Fitting a nanobody to a Peptococcaceae nucleoid-associated protein

The site on this nucleoid-associated protein from Peptococcaceae poses a problem of mixed chemistry. Its helices expose leucine, isoleucine and valine side chains, with glutamines, a lysine and loop backbone close by. A binder has to cover the greasy surface without burying polar groups that have no partner.

The target sequence: MLENLSGVIGDIQKVQEKLKQMTVEAGTEKGTVRVVLNGNQEIMEFYLDRDYLRKTPAEEIQNIIADVFGRAIKESKQMVKDEALKISNNLGLPNIPGLT

The starting nanobody: QVQLVESGGGLVQAGGSLRLSCVVSGSNFIPLIAGWYRQAPGKQRELVAAIAGGGITDYVDSVKGRFTISKDNAKKTVYLQMNSLKPEDTADYFCNLLAVSGRFLTVWGQGTQVTVSS

The two are predicted to dock like this:
Amino acid sequence: MLENLSGVIGDIQKVQEKLKQMTVEAGTEKGTVRVVLNGNQEIMEFYLDRDYLRKTPAEEIQNIIADVFGRAIKESKQMVKDEALKISNNLGLPNIPGLT
Amino acid sequence: QVQLVESGGGLVQAGGSLRLSCVVSGSNFIPLIAGWYRQAPGKQRELVAAIAGGGITDYVDSVKGRFTISKDNAKKTVYLQMNSLKPEDTADYFCNLLAVSGRFLTVWGQGTQVTVSS
């Protein structure tokens, strides 16, 4: 069996599963909009305050939702990057110019 | 989206050679490890050879000295040069890519059959 890369492949697969269980949260300061994503950028929770929705013009709501999701997606991608860096450092993977 | 397309399989006599190709399509991803796996009838899929983004390679013992994995970044292609083929190398061969594009991705090709006759 492969000694060096098979172990790294296994560790990457474990991190993929771990990331499905890890979450990030973004929202408005007053809690009127809130979203939770996992490490695969899947929506785990989405909250929108009913009174806020009723009292707020639709264009403003659209912009706020886009901002909240945008921030959550950015944080989820950063979480993935942090895990990838740990794999690179702990397992001695070279600095990666790769297949593209 | 990232897609893998294998080619180069076929029927060959024992002692012969084949070169498998795996063309990688798509953009906005960082490859980590590419590999060739094989699956013989009635057996589980096994890793045969792997190449990391930095060029480090690894092989299962049964193919060392006979198979060579390589890549051509300009052509976005991963190769498996298979020499001194044996009937026990008969299998479906699958290309696999582990990559990052906002998340970790695992991508498989559809496979290419290699049959080695005695």

Numbering runs sequentially along each chain, not by an antibody scheme. Every structure and every outcome here comes from computation, with no assay behind it.

At the start, the nanobody's CDR3 lays F104 against target I12, V15, L19, V80, A84 and I87, while its T106 hydrogen-bonds to target Q16. In CDR2, D58 bonds to the backbone of target E3, N4 and L5. This is the initial working design, and each mutant is built on and compared with the working design of the moment.

The first mutant combines P31→Y in CDR1, I51→D and I56→Y in CDR2, and G102→M in CDR3. The predicted effect is strongly negative. P31 had rested on target L99, I56 on target P94, and the G102 backbone had bonded to target Q41. No reliable complex emerges, so the added bulk and the new charge cannot be judged separately.

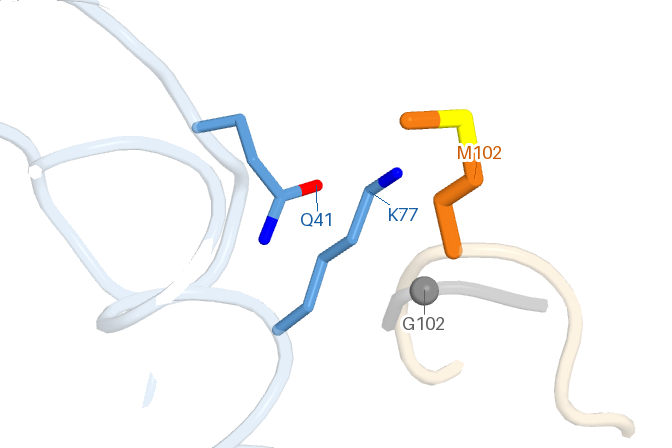
G102→M beside target Q41 and K77, with the old side chain gray, the new one orange and target residues blue. Dashes in these pictures mark polar contacts in a single prediction; the description keeps to bonds found in a majority of the models.

With I33→V, I56→L, D58→E and R103→L, the nanobody underperforms badly in silico. I33 in CDR1 had covered target V8 and I9, D58 had held the N-terminal backbone, and R103 had leaned on target N40. Three of these substitutions look conservative, yet the combination cannot be placed with confidence.

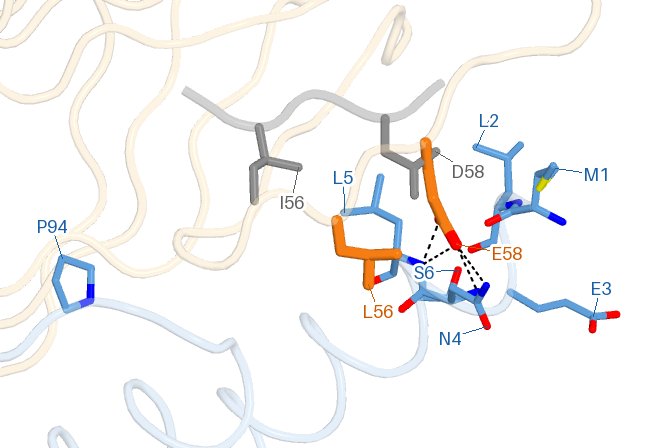
D58→E and I56→L near target residues M1 to S6 and P94.

The set P31→A, D58→P, G102→N and R103→Y is expected to hurt a great deal. Proline has no carboxylate to accept the hydrogen bonds that D58 takes from the target backbone. That is a plausible cost, but without a dependable pose it cannot be singled out.

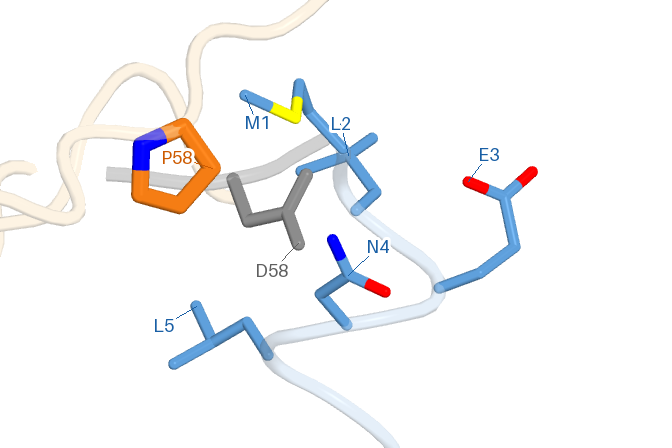
D58→P against target residues M1 to L5.

Pairing L98→I with G102→D in CDR3 has a positive predicted effect. I98 covers target I9 and I12 just as leucine did. D102 keeps the backbone bond to target Q41 and adds a salt bridge with target K77. The charge pair is the likelier explanation, although the two substitutions are not tested apart. Both enter the working design.

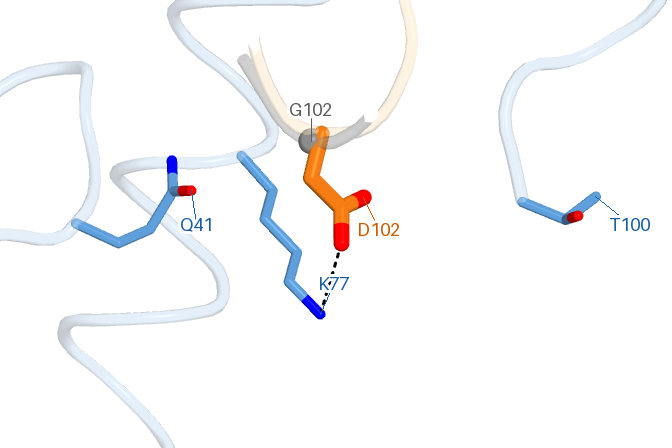
G102→D with target Q41, K77 and T100.

A mutant confined to CDR2, A50→M, I51→V, G54→F and T57→F, falls far behind in silico. A50 had sat against target L5, and the other three only brushed target L5 or L93. Three larger side chains may crowd this loop, but no trustworthy complex is available to check.

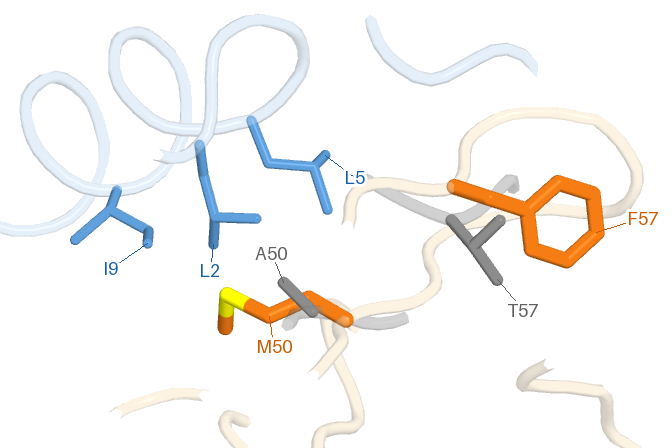
A50→M and T57→F near target L2, L5 and I9.

Together, R103→Y and T106→Q in CDR3 are expected to hurt. In the working design R103 hydrogen-bonds to target Q41 and the N40 backbone, and T106 to target Q16. Tyrosine only skims target Q41 and V80, and glutamine only skims Q13. Both newcomers can form hydrogen bonds, but apparently neither has the geometry to replace these.

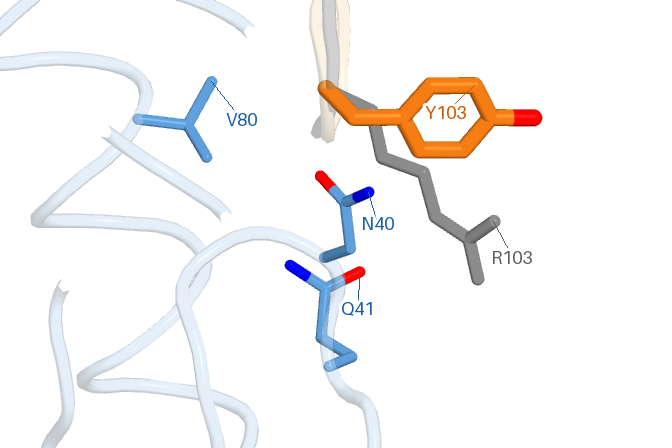
R103→Y beside target N40, Q41 and V80.

For A50→F, V100→N, D102→S and R103→S, the predicted effect is heavily negative. V100 in CDR3 had lain against target A84 and L99, nonpolar neighbors that offer an amide little, and serine cannot replace the salt bridge from D102 to target K77. These remain chemical guesses, since the pose is unresolved.

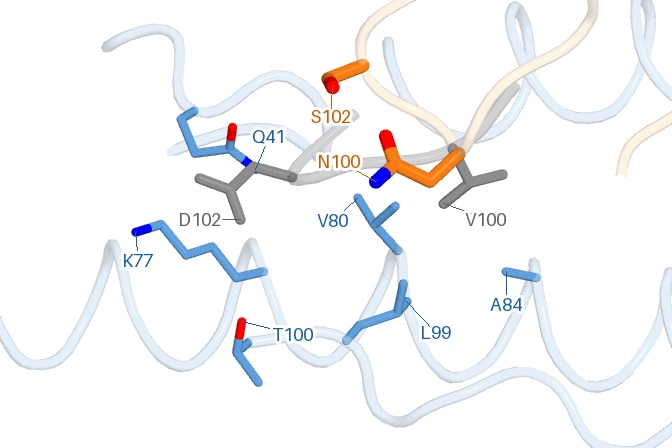
D102→S and V100→N, laid onto the working design's pose, near target Q41, K77, V80, A84 and L99.

The mutant with D102→Q and T106→N underperforms in silico. Q102 still reaches target K77, but with a neutral hydrogen bond in place of the salt bridge, and the backbone bond to target Q41 is gone. N106 no longer bonds to target Q16. Either loss could account for the decline.

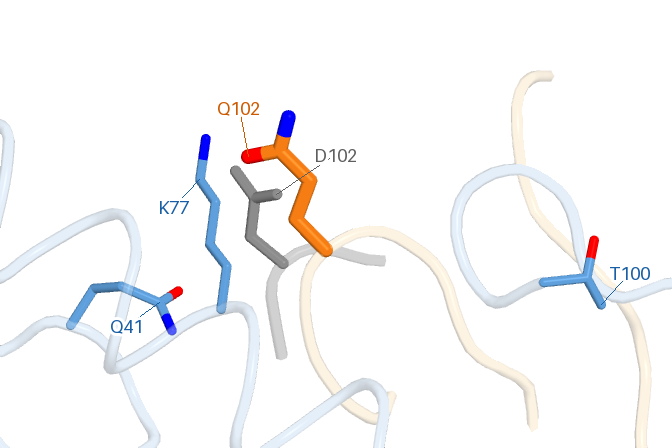
D102→Q with target Q41, K77 and T100.

Combining T57→L, S101→K, D102→V and F104→M gives a negative predicted effect. The nanobody shifts on the target. V102 gives up both the K77 salt bridge and the Q41 bond, K101 finds no stable partner, and M104 retains only target I12 and Q16 from the phenylalanine's broad footprint. A new backbone bond from L57 to target N4 evidently does not compensate.

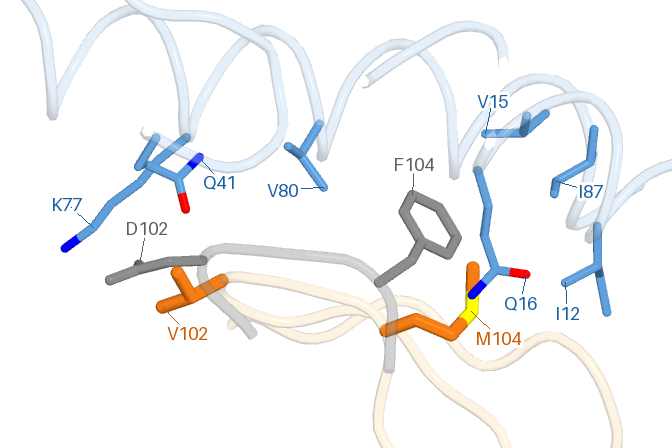
F104→M and D102→V among target I12, V15, Q16, Q41, K77, V80 and I87.

The substitutions I56→R, D58→E, D102→G and F104→M are together expected to help. Where I56 had touched target L2, R56 bonds to the E3 backbone and lies along L5. E58 rests on target N4 and L5, without the aspartate's backbone bond. G102 loses the salt bridge but keeps its bond to target Q41, and M104 fits against target V15, Q16, L19 and A84, fewer partners than F104 had. The contacts do not clearly explain the gain, but all four pass into the working design, showing that a substitution seen in a poorer mutant can belong to a better one.

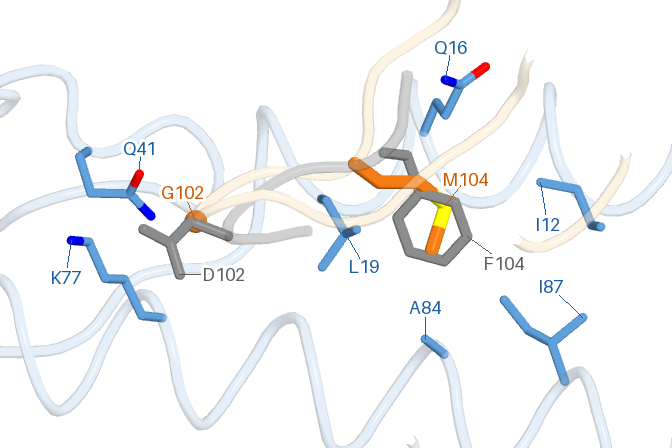
F104→M and D102→G among target I12, Q16, L19, Q41, K77, A84 and I87.

Introducing G54→A, I98→V, G102→Q and R103→P is expected to hurt severely. I98 had covered target I12, while G102 and R103 had met the target's Q41 and N40. Replacing a glycine and putting proline next to it could distort the CDR3 turn, though no credible pose confirms that.

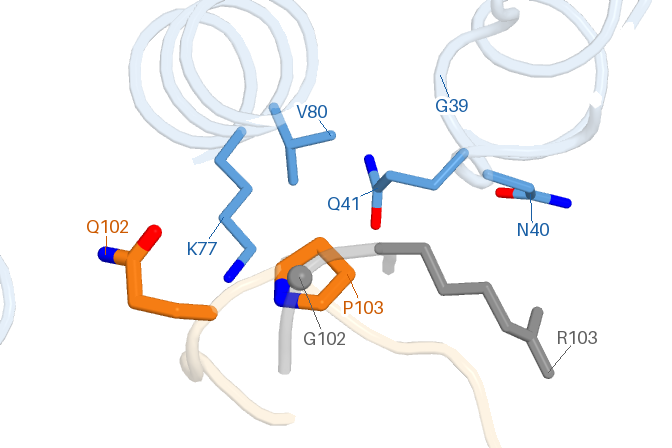
G102→Q and R103→P near target G39, N40, Q41, K77 and V80.

Next come I33→V, R56→I, E58→D and M104→F, and the mutant underperforms by a wide margin in silico. The last three restore starting residues: D58 regains its bonds to the target's N-terminal backbone and F104 reaches I12 and I87, while I56 loses arginine's bond to E3. The pose moves, and V33 only grazes target V8 and I12, where isoleucine had covered V8, I9 and L93. One methyl group may matter here, although it is not isolated.

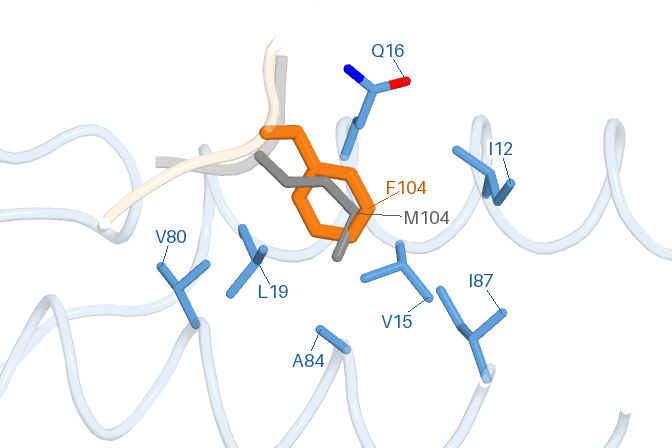
M104→F among target I12, V15, Q16, L19, V80, A84 and I87.

With G53→I, I98→Y, G102→D and R103→Q, the nanobody outperforms the working design in silico. I53 gives CDR2 a side chain to set against target L93 and I96, where glycine made only glancing contact. Y98 covers target I9 and I12 and hydrogen-bonds to Q13, suiting a helix face that is both greasy and polar. D102 restores the salt bridge to target K77, and Q103 adds a bond to the backbone of target N40. Any of these could contribute, and the working design takes all four.

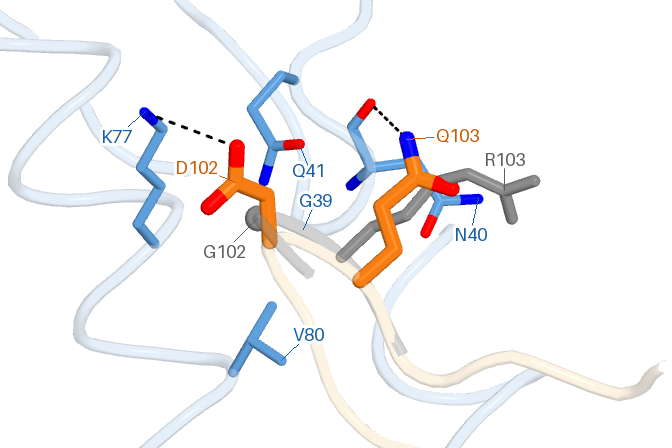
G102→D and R103→Q beside target G39, N40, Q41, K77 and V80.

The predicted effect of L32→V, R56→H, E58→R and Y98→V is sharply negative. E58 had been accepting hydrogen bonds at target L5 and S6, a role arginine's side chain cannot fill, and valine lacks the hydroxyl that Y98 offers target Q13. The complex is too uncertain to show which matters.

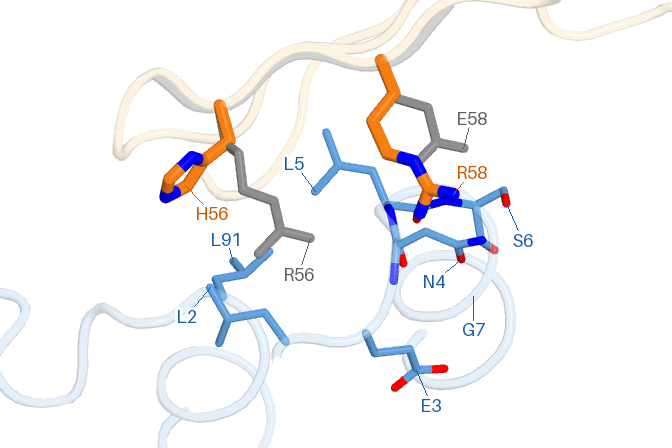
E58→R and R56→H, laid onto the working design's pose, near target residues L2 to G7 and L91.

A mutant carrying T57→N, Y98→G, V100→M and L105→F does much worse in silico. N57 and F105 stay peripheral, and M100 extends beyond target A84 to V80, K81 and L99. G98, however, gives up the tyrosine's packing on target I9 and I12 and its bond to Q13, and E58 loses its bonds to target S6. Uncovering that helix face probably outweighs the methionine's extra reach.

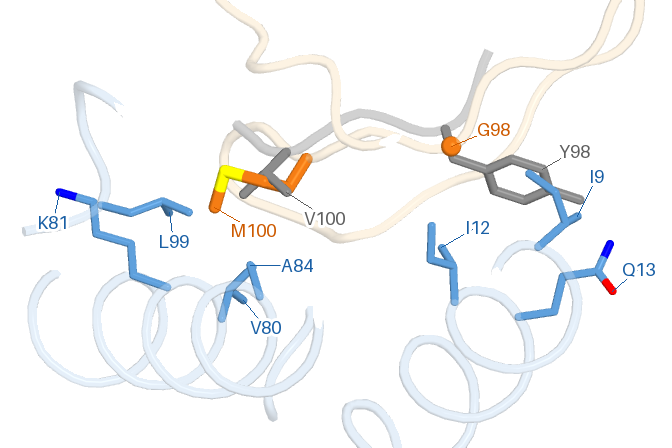
V100→M and Y98→G near target I9, I12, Q13, V80, K81, A84 and L99.

L32→N together with M104→R is expected to hurt greatly. L32 in CDR1 had lightly touched target I12, I87, L91 and I96, and M104 had nestled among target I12, V15, L19, V80 and A84. No convincing pose results. Putting an amide and a charge into such nonpolar surroundings is the likely cause.

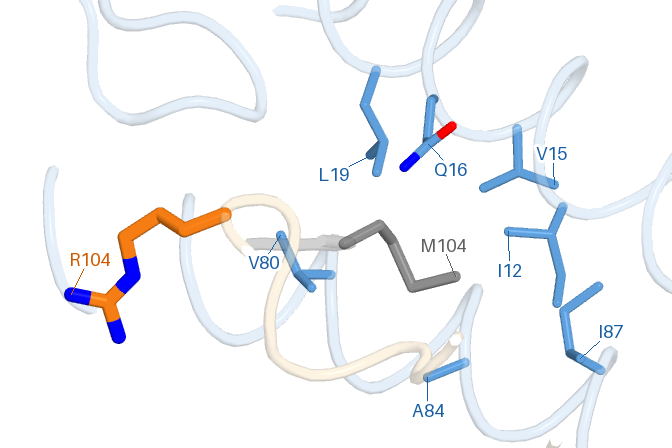
M104→R, laid onto the working design's pose, among target I12, V15, Q16, L19, V80, A84 and I87.

Four aromatic substitutions, L32→Y, I33→W, E58→Y and D102→Y, have a large negative predicted effect. They remove the carboxylates that engage target S6 and K77 and put a bulky ring where I33 had met target V8, I9 and L91. Crowding and lost polar bonds are both plausible, but the mutant has no settled placement.

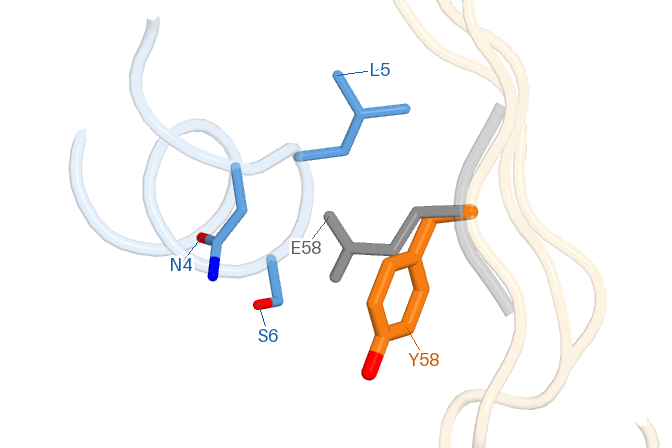
E58→Y, laid onto the working design's pose, beside target N4, L5 and S6.

The CDR3 pair D102→E and L105→K underperforms in silico. E102 keeps the backbone bond to target Q41 and still touches K77, but the salt bridge disappears, and M104 loses target V80. K105, like leucine, only brushes target Q16. This suggests that the acid's length matters as well as its charge, though the lysine may share the blame.

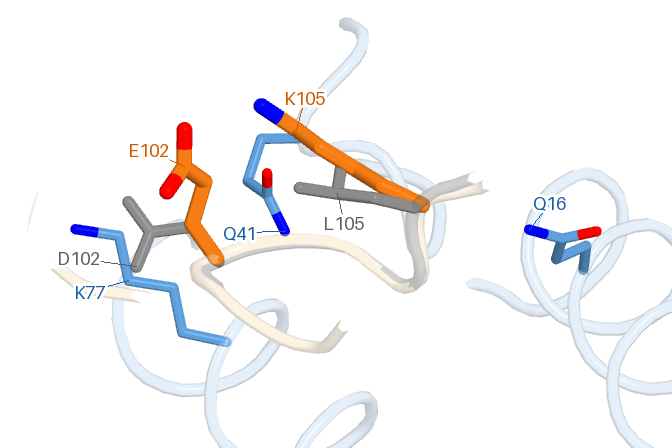
D102→E and L105→K near target Q16, Q41 and K77.

For I53→G, R56→L, D102→G and M104→F, the predicted effect is markedly negative. G53 lets go of target L93 and I96, L56 stays on target L5 but drops the bond to E3, and G102 forfeits the K77 salt bridge. F104 touches more of the target than methionine did, adding Q16, E83 and I87, but that broader contact apparently cannot offset the losses.

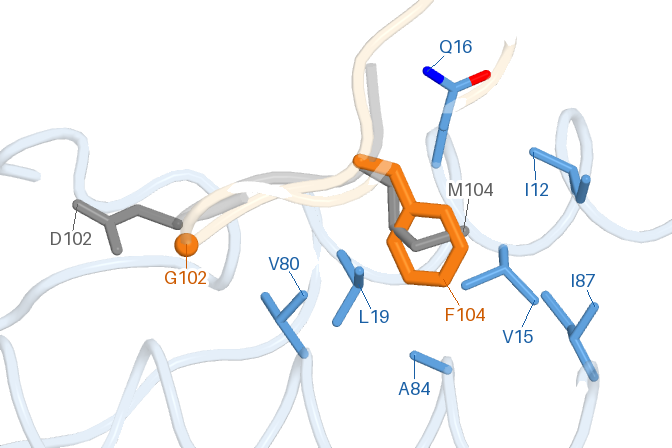
M104→F with target I12, V15, Q16, L19, V80, A84 and I87, from the mutant also carrying D102→G.

The best design overall is therefore the one that gained I53 and Y98. Relative to the start it carries G53→I, I56→R, D58→E, L98→Y, G102→D, R103→Q and F104→M. It far outperforms the starting nanobody in silico, and its interface is predicted with confidence.

Its sequence: QVQLVESGGGLVQAGGSLRLSCVVSGSNFIPLIAGWYRQAPGKQRELVAAIAIGGRTEYVDSVKGRFTISKDNAKKTVYLQMNSLKPEDTADYFCNLYAVSDQMLTVWGQGTQVTVSS

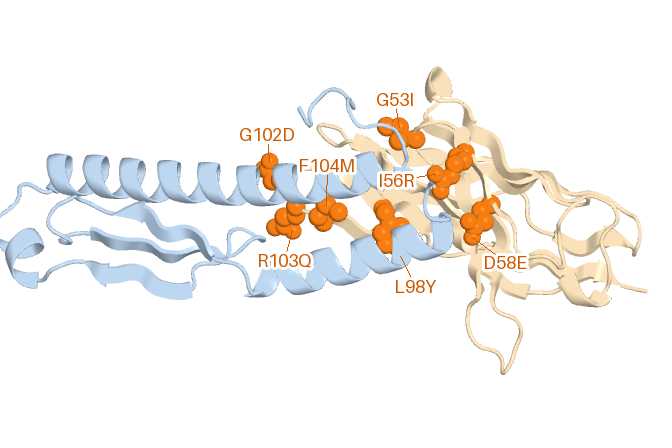
The whole final complex, with the target pale blue, the nanobody pale orange and the side chains that differ from the start as orange spheres.

For this target, the predictions favor nonpolar cover on the helices, edged with well-placed polar groups. Nanobody position 104 wants a hydrophobic side chain among target I12, V15, L19, V80 and A84; methionine serves in the best design, though it is never compared with phenylalanine alone. Isoleucine suits position 33 over target V8, I9 and L91, and position 53 against target L93 and I96. Tyrosine at 98 covers target I9 and I12 while bonding to Q13.

Around that core, the favored nanobody residues are arginine at 56 and an acid at 58 for the target's N-terminal segment, glutamine at 103 for target N40, and threonine at 106 for target Q16. Position 102 tolerates glycine, but only aspartate forms the salt bridge to target K77. Since substitutions always came in groups, these preferences are inferred. On the same evidence, the predictions argue against charges or amides in the greasy core, shrinking positions 33, 53 or 98, crowding CDR1 and CDR2 with large rings, and assuming that a similar polar side chain will keep the same bond.